The target is a bacterial 2-isopropylmalate synthase, possibly a single domain of it: MRFTTTVLQARKTATGLPVPPEVIEALGAGKRPPVVVTLDGGYSYRSAVGVMGAQSLIPLSAEHREAAGIAAGDTVEVTIDVDTLPRTVDVPDDLGAALDAAGVRAAFEALSNSRQRALVDPVLQAKTPETRERRVAKAADSLRG

The starting design is a 63-residue minibinder: SERLRRETREEVGTDGLSPRQKRLVDREMRRVLRKRSDVPDEDDLFIFLAFAIAIFIKRLKAQ

Modelled complex:
Amino acid sequence: MRFTTTVLQARKTATGLPVPPEVIEALGAGKRPPVVVTLDGGYSYRSAVGVMGAQSLIPLSAEHREAAGIAAGDTVEVTIDVDTLPRTVDVPDDLGAALDAAGVRAAFEALSNSRQRALVDPVLQAKTPETRERRVAKAADSLRG
Amino acid sequence: SERLRRETREEVGTDGLSPRQKRLVDREMRRVLRKRSDVPDEDDLFIFLAFAIAIFIKRLKAQ
């Protein structure tokens, strides 16, 4: 489904893409489908439709906004498709090795994507190798139950 | 999460609210987070929360 919309800003930095109700109905995937979003110049990312009162909205994080070269208030052409692929979290090699060594890889894979990201993102965001190693150990320990 | 609620308060601006209004906003944030516990992406969840709370604050101020 292709449509034109204007990047909406909540207050400061949180932005989203309003989706016309006829587009939601044409998708035929409910009110909150997972989607692959393609913006002007071909930048694509995975997201989901959310309902905010009478309005349907796809989140547009600052990372995606910057990568696509768009800003709040811009009018953009958007293509959305229902996302049928499983959402997966990329596990960095050092965290993966620690999960394997602790015998908790299966426990990690059983977590929701949100819980998996909660363990992975702090490792990726560590600014020093020492902090990263501690966060890797903490993530593996949290799954030993 | 406390981090998402803190980031949302910073995004929407709650400093001008009364203590009662701040408690109502906190309660609403917890309600929204419970309803959307199935959202996998934390950036998406932050944006949903920020829009929901911005609307909620507008309604509080219109009363």

The binder's third helix lies against target strands and loops, with its I47, F48 and F51 covering a largely hydrophobic patch around target M52, L57 and P59. Its first helix hydrogen-bonds to the target loop from R11 to A14, and its second helix ends near target R32. All structures and binding outcomes here are computed, and none comes from an experiment. Each step mutates the running best, initially the starting design.

## Step 1: positions 7 and 48

What happens with E7→M in the first helix and F48→M in the third?

Computed binding goes up, and the pair enters the running best. Position 7 has no stable target contact before or after. Binder M48 keeps the phenylalanine's packing against target M52 and P59 but loses G50, so the contacts do not explain the gain.

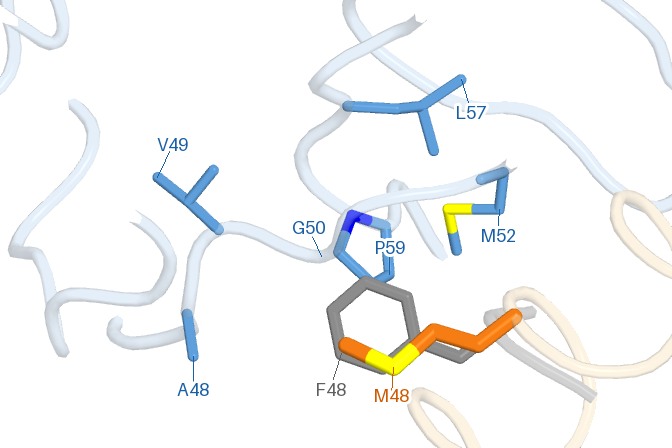
F48→M near target G50, M52 and P59, with the old side chain gray, the new one orange and target residues blue. Here and below, any dashes link polar atoms that lie close in one sampled model; the description keeps to bonds found in a majority of the models.

## Step 2: positions 36 and 47

How does the design fare with R36→E in the second helix and I47→Q in the third?

It comes out behind in the prediction and is dropped. Binder E36 turns a like-charge encounter with target R32 into a salt bridge. Q47 keeps the isoleucine's packing and hydrogen-bonds to the target T15 backbone, while binder D44 loses its bond to target S47. Burying a polar amide may cost more than the new bonds return, though neither mutation is tested alone.

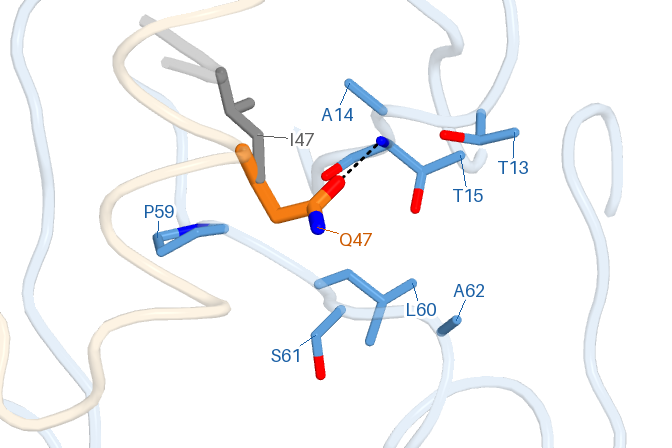
I47→Q among target A14, T15, P59, L60 and S61.

## Step 3: positions 47 and 51

What if the third helix takes I47→V and F51→Y?

Computed binding goes down sharply, and neither is kept. In the running best, I47 rests against target A14 and P59 to S61, and F51 fills a pocket including target L8, M52 and L57. The variant cannot be placed reliably, so its contacts are unknown. Valine may leave a gap, or the pocket may not accommodate a hydroxyl.

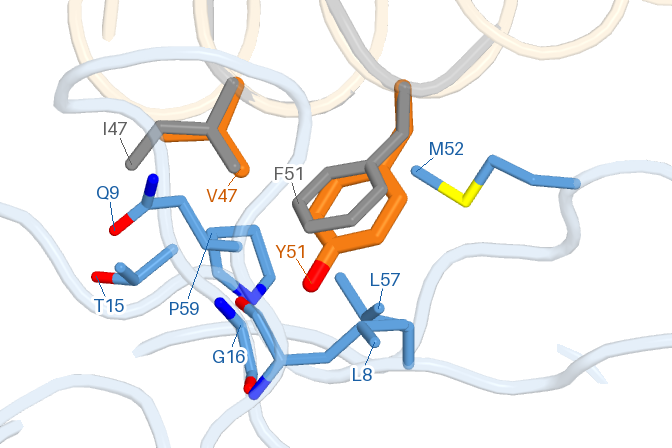
I47→V and F51→Y, laid onto the earlier pose, near target L8, M52, L57 and P59.

## Step 4: position 44

What does D44→S do in the third helix?

Computed binding is essentially unchanged, and D44 stays. Serine still touches target P59 but gives up the hydrogen bond to target S47, which suggests that this bond contributes little.

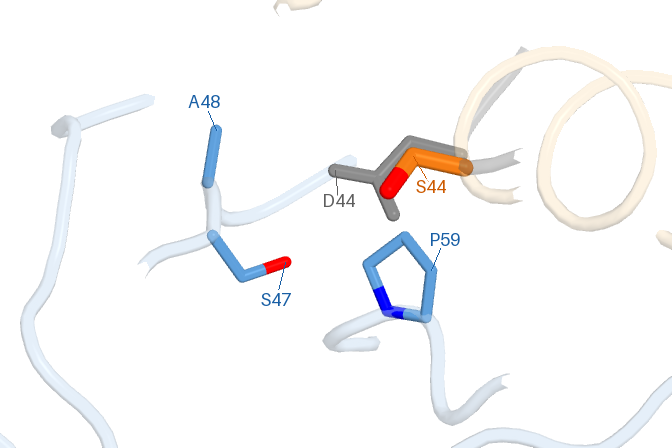
D44→S beside target S47, A48 and P59.

## Step 5: positions 42 and 50

How do two larger side chains in the third helix, E42→W and A50→L, affect the design?

The pair is expected to hurt and is set aside. W42 only grazes target D121, where glutamate had no stable contact, and L50 packs against target A14, which alanine merely brushed. Binder V39 gains a backbone bond to target R117, but binder E10 and E11 lose bonds to target K12 and A14. The added bulk may shift the first helix against that loop.

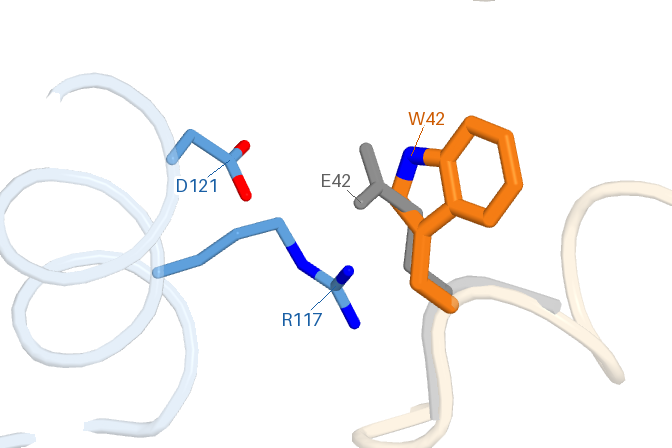
E42→W near target R117 and D121, with the old binder laid onto the new pose.

## Step 6: positions 48 and 51

What follows from M48→F together with F51→S?

The variant falls far behind in the prediction and is discarded. No dependable pose emerges. Serine is probably too small and polar to replace the ring against target L8, M52 and L57. F48 is a less likely cause, since the starting design binds in the model with it.

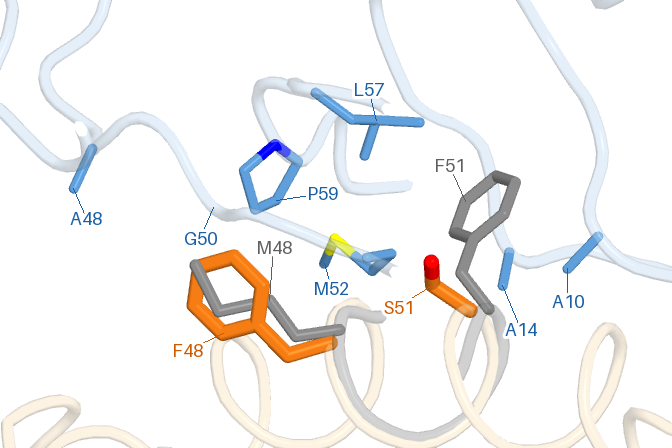
M48→F and F51→S, laid onto the earlier pose, near target A10, M52, L57 and P59.

## Step 7: positions 44 and 52

And D44→L with A52→K, both in the third helix?

The combination is computed to be strongly unfavorable, so the running best stands. L44 packs against target S47 and P59 without the aspartate's hydrogen bond. K52 reaches target M52, which alanine only skimmed, and bonds to the target V51 backbone. Since serine at 44 is tolerated, the lost bond is an unlikely explanation. Leucine's bulk or a partly buried lysine charge may be responsible.

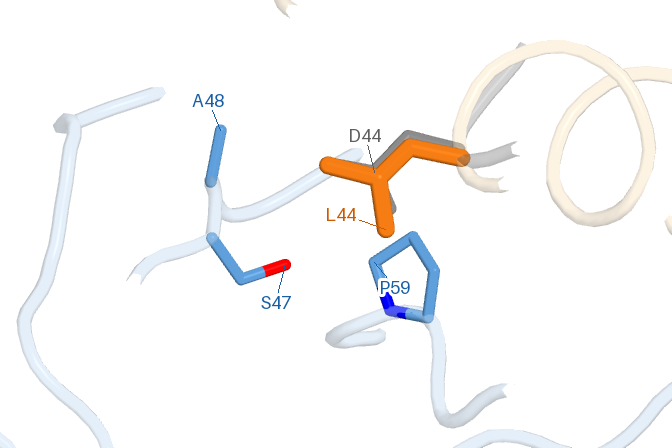
D44→L beside target S47, A48 and P59.

## Step 8: position 36

What is the effect of R36→Y alone, at the end of the second helix?

It comes out ahead in the prediction and joins the running best. Arginine put a positive charge against target R32. Tyrosine keeps the packing there, adds target G50 and hydrogen-bonds to the target V51 backbone. Neighboring binder K35 also gains bonds to R32 and V51. A neutral ring plausibly removes the repulsion and lets this helix end settle in.

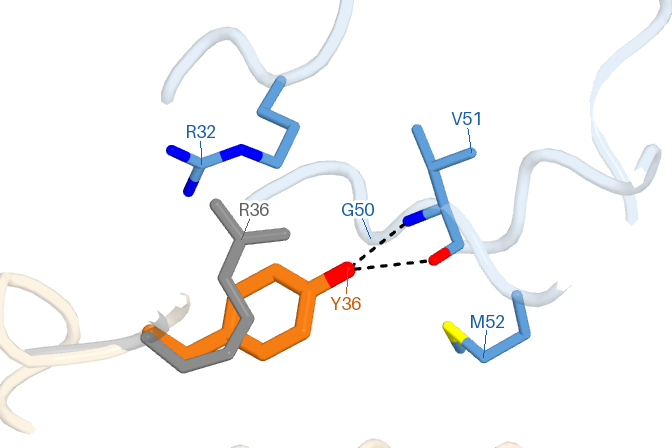
R36→Y near target R32, G50, V51 and M52, with the old binder laid onto the new pose.

## Step 9: positions 12 and 42

Where do V12→S in the first helix and E42→R in the third lead?

Computed binding goes down, and both are left out. R42 removes a like-charge pairing with target D121 and touches target L124. However, S12 loses most of the valine's contact with target R11, and binder K35 stops packing against target R32. The lost packing may outweigh the relief of charge.

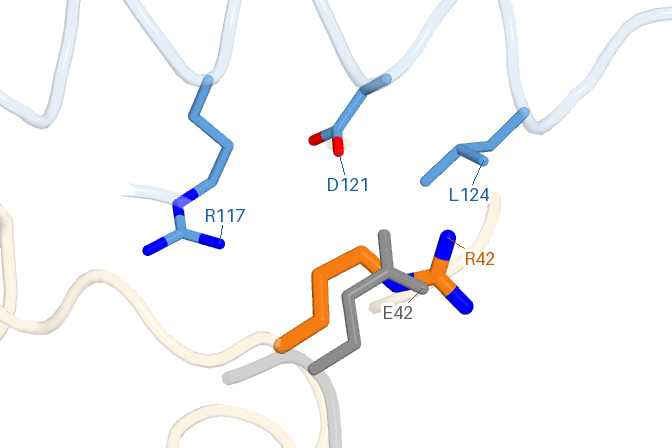
E42→R near target R117, D121 and L124.

## Step 10: positions 11 and 40

What about E11→D in the first helix with P40→Y in the loop before the third?

The pair is computed to be unfavorable and is not carried forward. Binder E11 bonds to the backbone of target K12, T13 and A14, whereas the shorter aspartate bonds only to T13. Y40 trades the proline's contacts at target R87 to V89 and R117 for bonds to the target backbone from A48 to G50. Binder K35 loses its hydrogen bonds as well. Either shorter reach or a rearranged loop could account for the result.

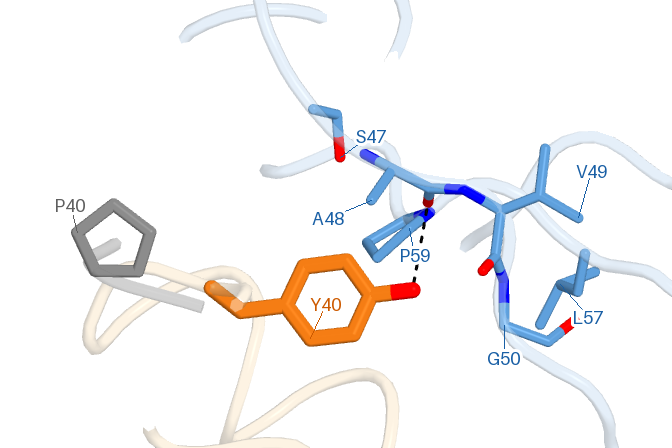
P40→Y near target A48, V49, G50 and P59, with the old binder laid onto the new pose.

## Step 11: positions 10 and 46

How does the prediction respond to E10→K in the first helix and F46→M in the third?

Computed binding stays about level, and the running best is retained. Binder position 10 bonds to target K12 through its backbone, which lysine supplies equally well. F46 only brushes target T13 and A14, and M46 makes no lasting contact, so neither side chain appears important here.

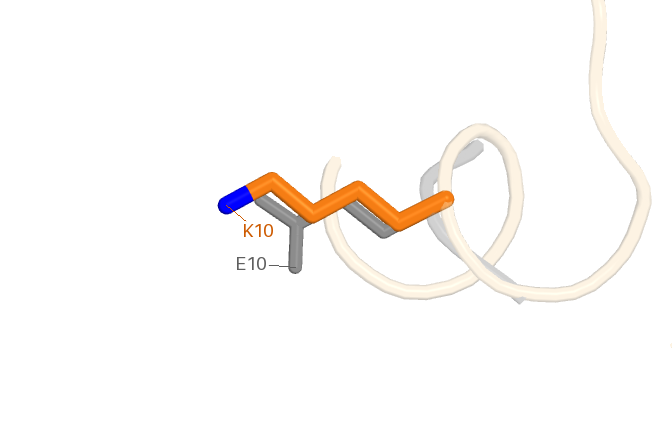
E10→K, with no target residue close enough to be drawn.

## Step 12: position 11

What does the charge reversal E11→R do?

It is expected to hurt badly and is rejected. The arginine keeps a hydrogen bond to target T13 but loses the glutamate's backbone bonds and packing along target K12 to A14. Binder E10 and I47 also lose contacts with that loop. The loop probably offers backbone NH groups, which suit a carboxylate acceptor far better than a donor like arginine.

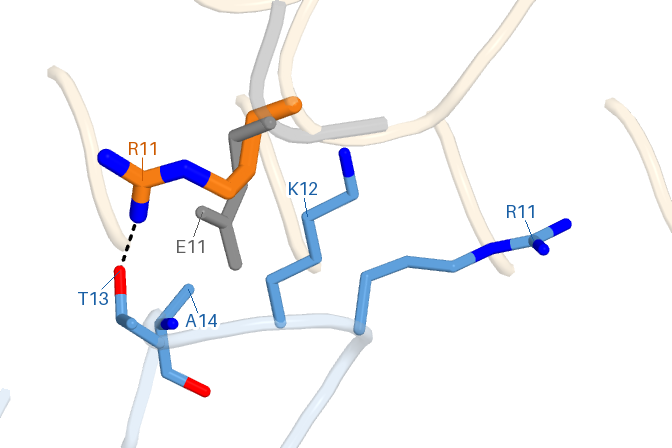
E11→R beside target R11, K12, T13 and A14.

## Step 13: positions 37 and 48

What comes of S37→N, in the loop after the second helix, combined with M48→F?

The pair is expected to help, and the variant becomes the running best. Where serine only grazed the target, N37 packs against target S114 and forms a backbone-to-backbone bond with it. F48 keeps target M52 and P59 and exchanges A48 for V49 and G50. Binder Y36 also gains target M52. Neither mutation can be credited alone, especially as the opposite swap at 48 was also part of a favorable pair.

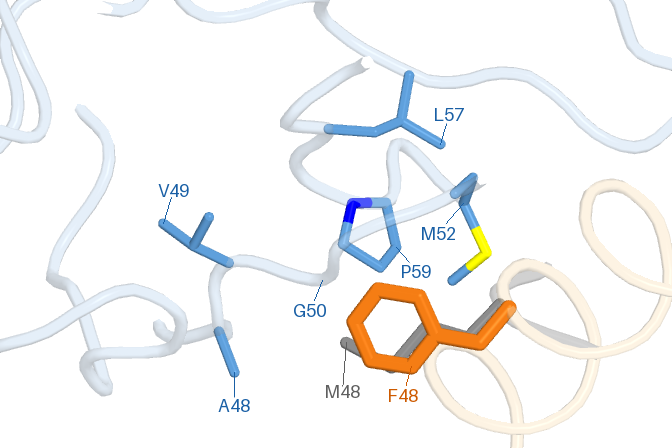
M48→F against target V49, G50, M52 and P59.

## Step 14: positions 1 and 51

How do S1→Y at the N-terminus and F51→V in the third helix compare with the running best?

They come out far behind in the prediction and are dropped. Position 1 goes from faint contact with target D121 and Q125 to nothing stable. V51 still touches target A10, M52 and L57 but no longer reaches L8, Q9, T15 or G16. An underfilled pocket is the likelier cause, suggesting that size matters here as well as hydrophobicity.

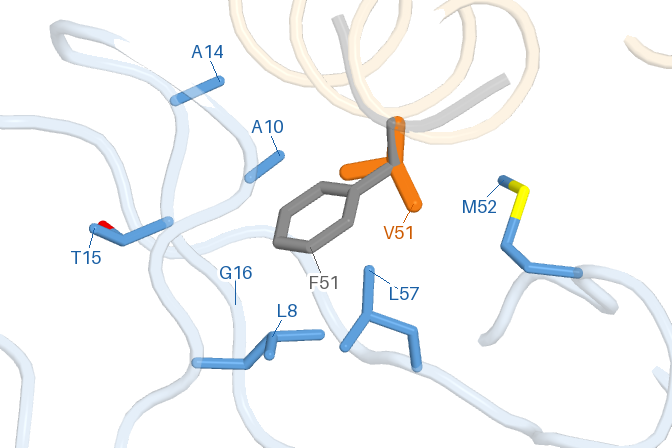
F51→V among target L8, A10, T15, G16, M52 and L57.

## Step 15: positions 47 and 50

What happens when I47→Y and A50→F add two rings to the third helix?

Computed binding goes down steeply, and neither is adopted. Binder I47 fits between target A14 and P59 to S61, and A50 lightly touches target A10 and A14. The variant has no trustworthy pose, so crowding by the rings is only a plausible reading.

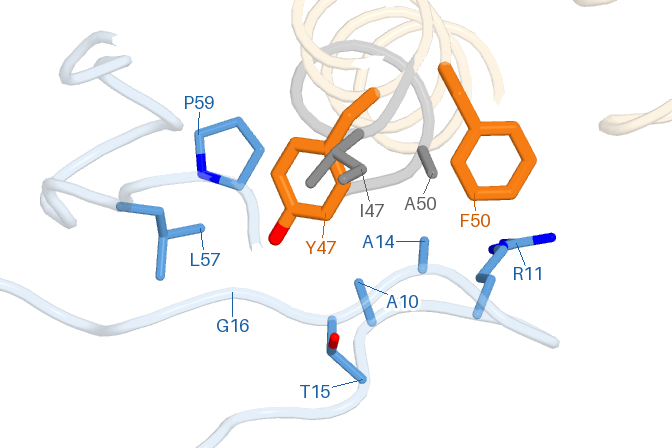
I47→Y and A50→F, laid onto the earlier pose, near target A10, A14, T15 and P59.

## Step 16: position 36

What does Y36→K do at the end of the second helix?

It is computed to be highly unfavorable, so Y36 stays. Lysine keeps the bond to the target V51 backbone but loses the ring's packing against target R32, G50 and M52, and binder K35 loses its hold on R32 and V51. As with arginine, a positive charge sits beside target R32, so repulsion and lost packing probably both contribute.

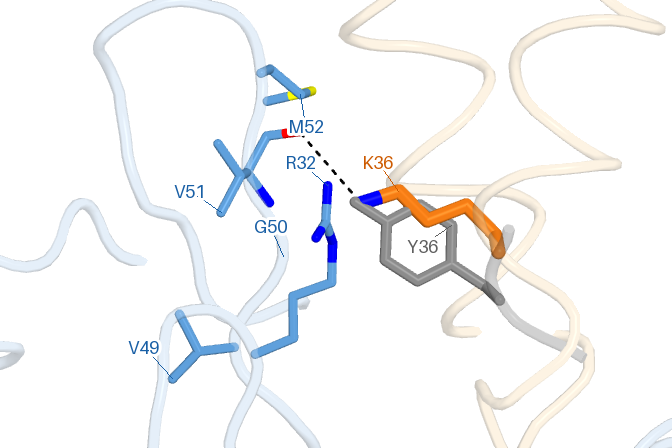
Y36→K near target R32, G50, V51 and M52.

## What the target wants

The best design overall comes from step 13 and is far ahead of the start in the prediction. It carries E7→M, R36→Y and S37→N, with F48 restored: SERLRRMTREEVGTDGLSPRQKRLVDREMRRVLRKYNDVPDEDDLFIFLAFAIAIFIKRLKAQ

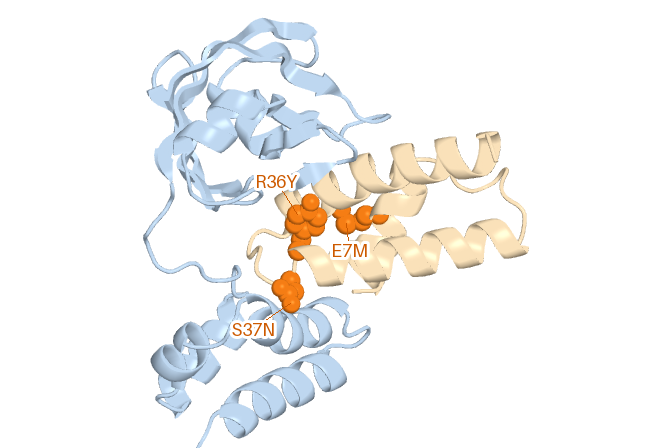
The final complex, with the target pale blue, the binder pale orange and side chains that differ from the start as orange spheres.

The predictions favor a closely fitted hydrophobic face on the binder's third helix: phenylalanine at 51 in the pocket by target L8, M52 and L57, isoleucine at 47 against target P59 to S61, and phenylalanine or methionine at 48. They also favor two flanking anchors, each supported by single mutations. Glutamate at binder position 11 has the reach and charge for the target K12 to A14 backbone, and tyrosine at 36 offers a neutral ring to target R32. Asparagine at 37 may add support at target S114, while binder positions 10, 44 and 46 tolerate some change.

The clearest things to avoid are arginine at binder position 11 and a positive charge at 36. On the less direct evidence of paired mutations, the predictions also disfavor smaller or more polar residues at 51, replacements for I47, and extra bulk at 50 or 52. A new hydrogen bond or salt bridge does not ensure better computed binding when it disturbs the surrounding fit.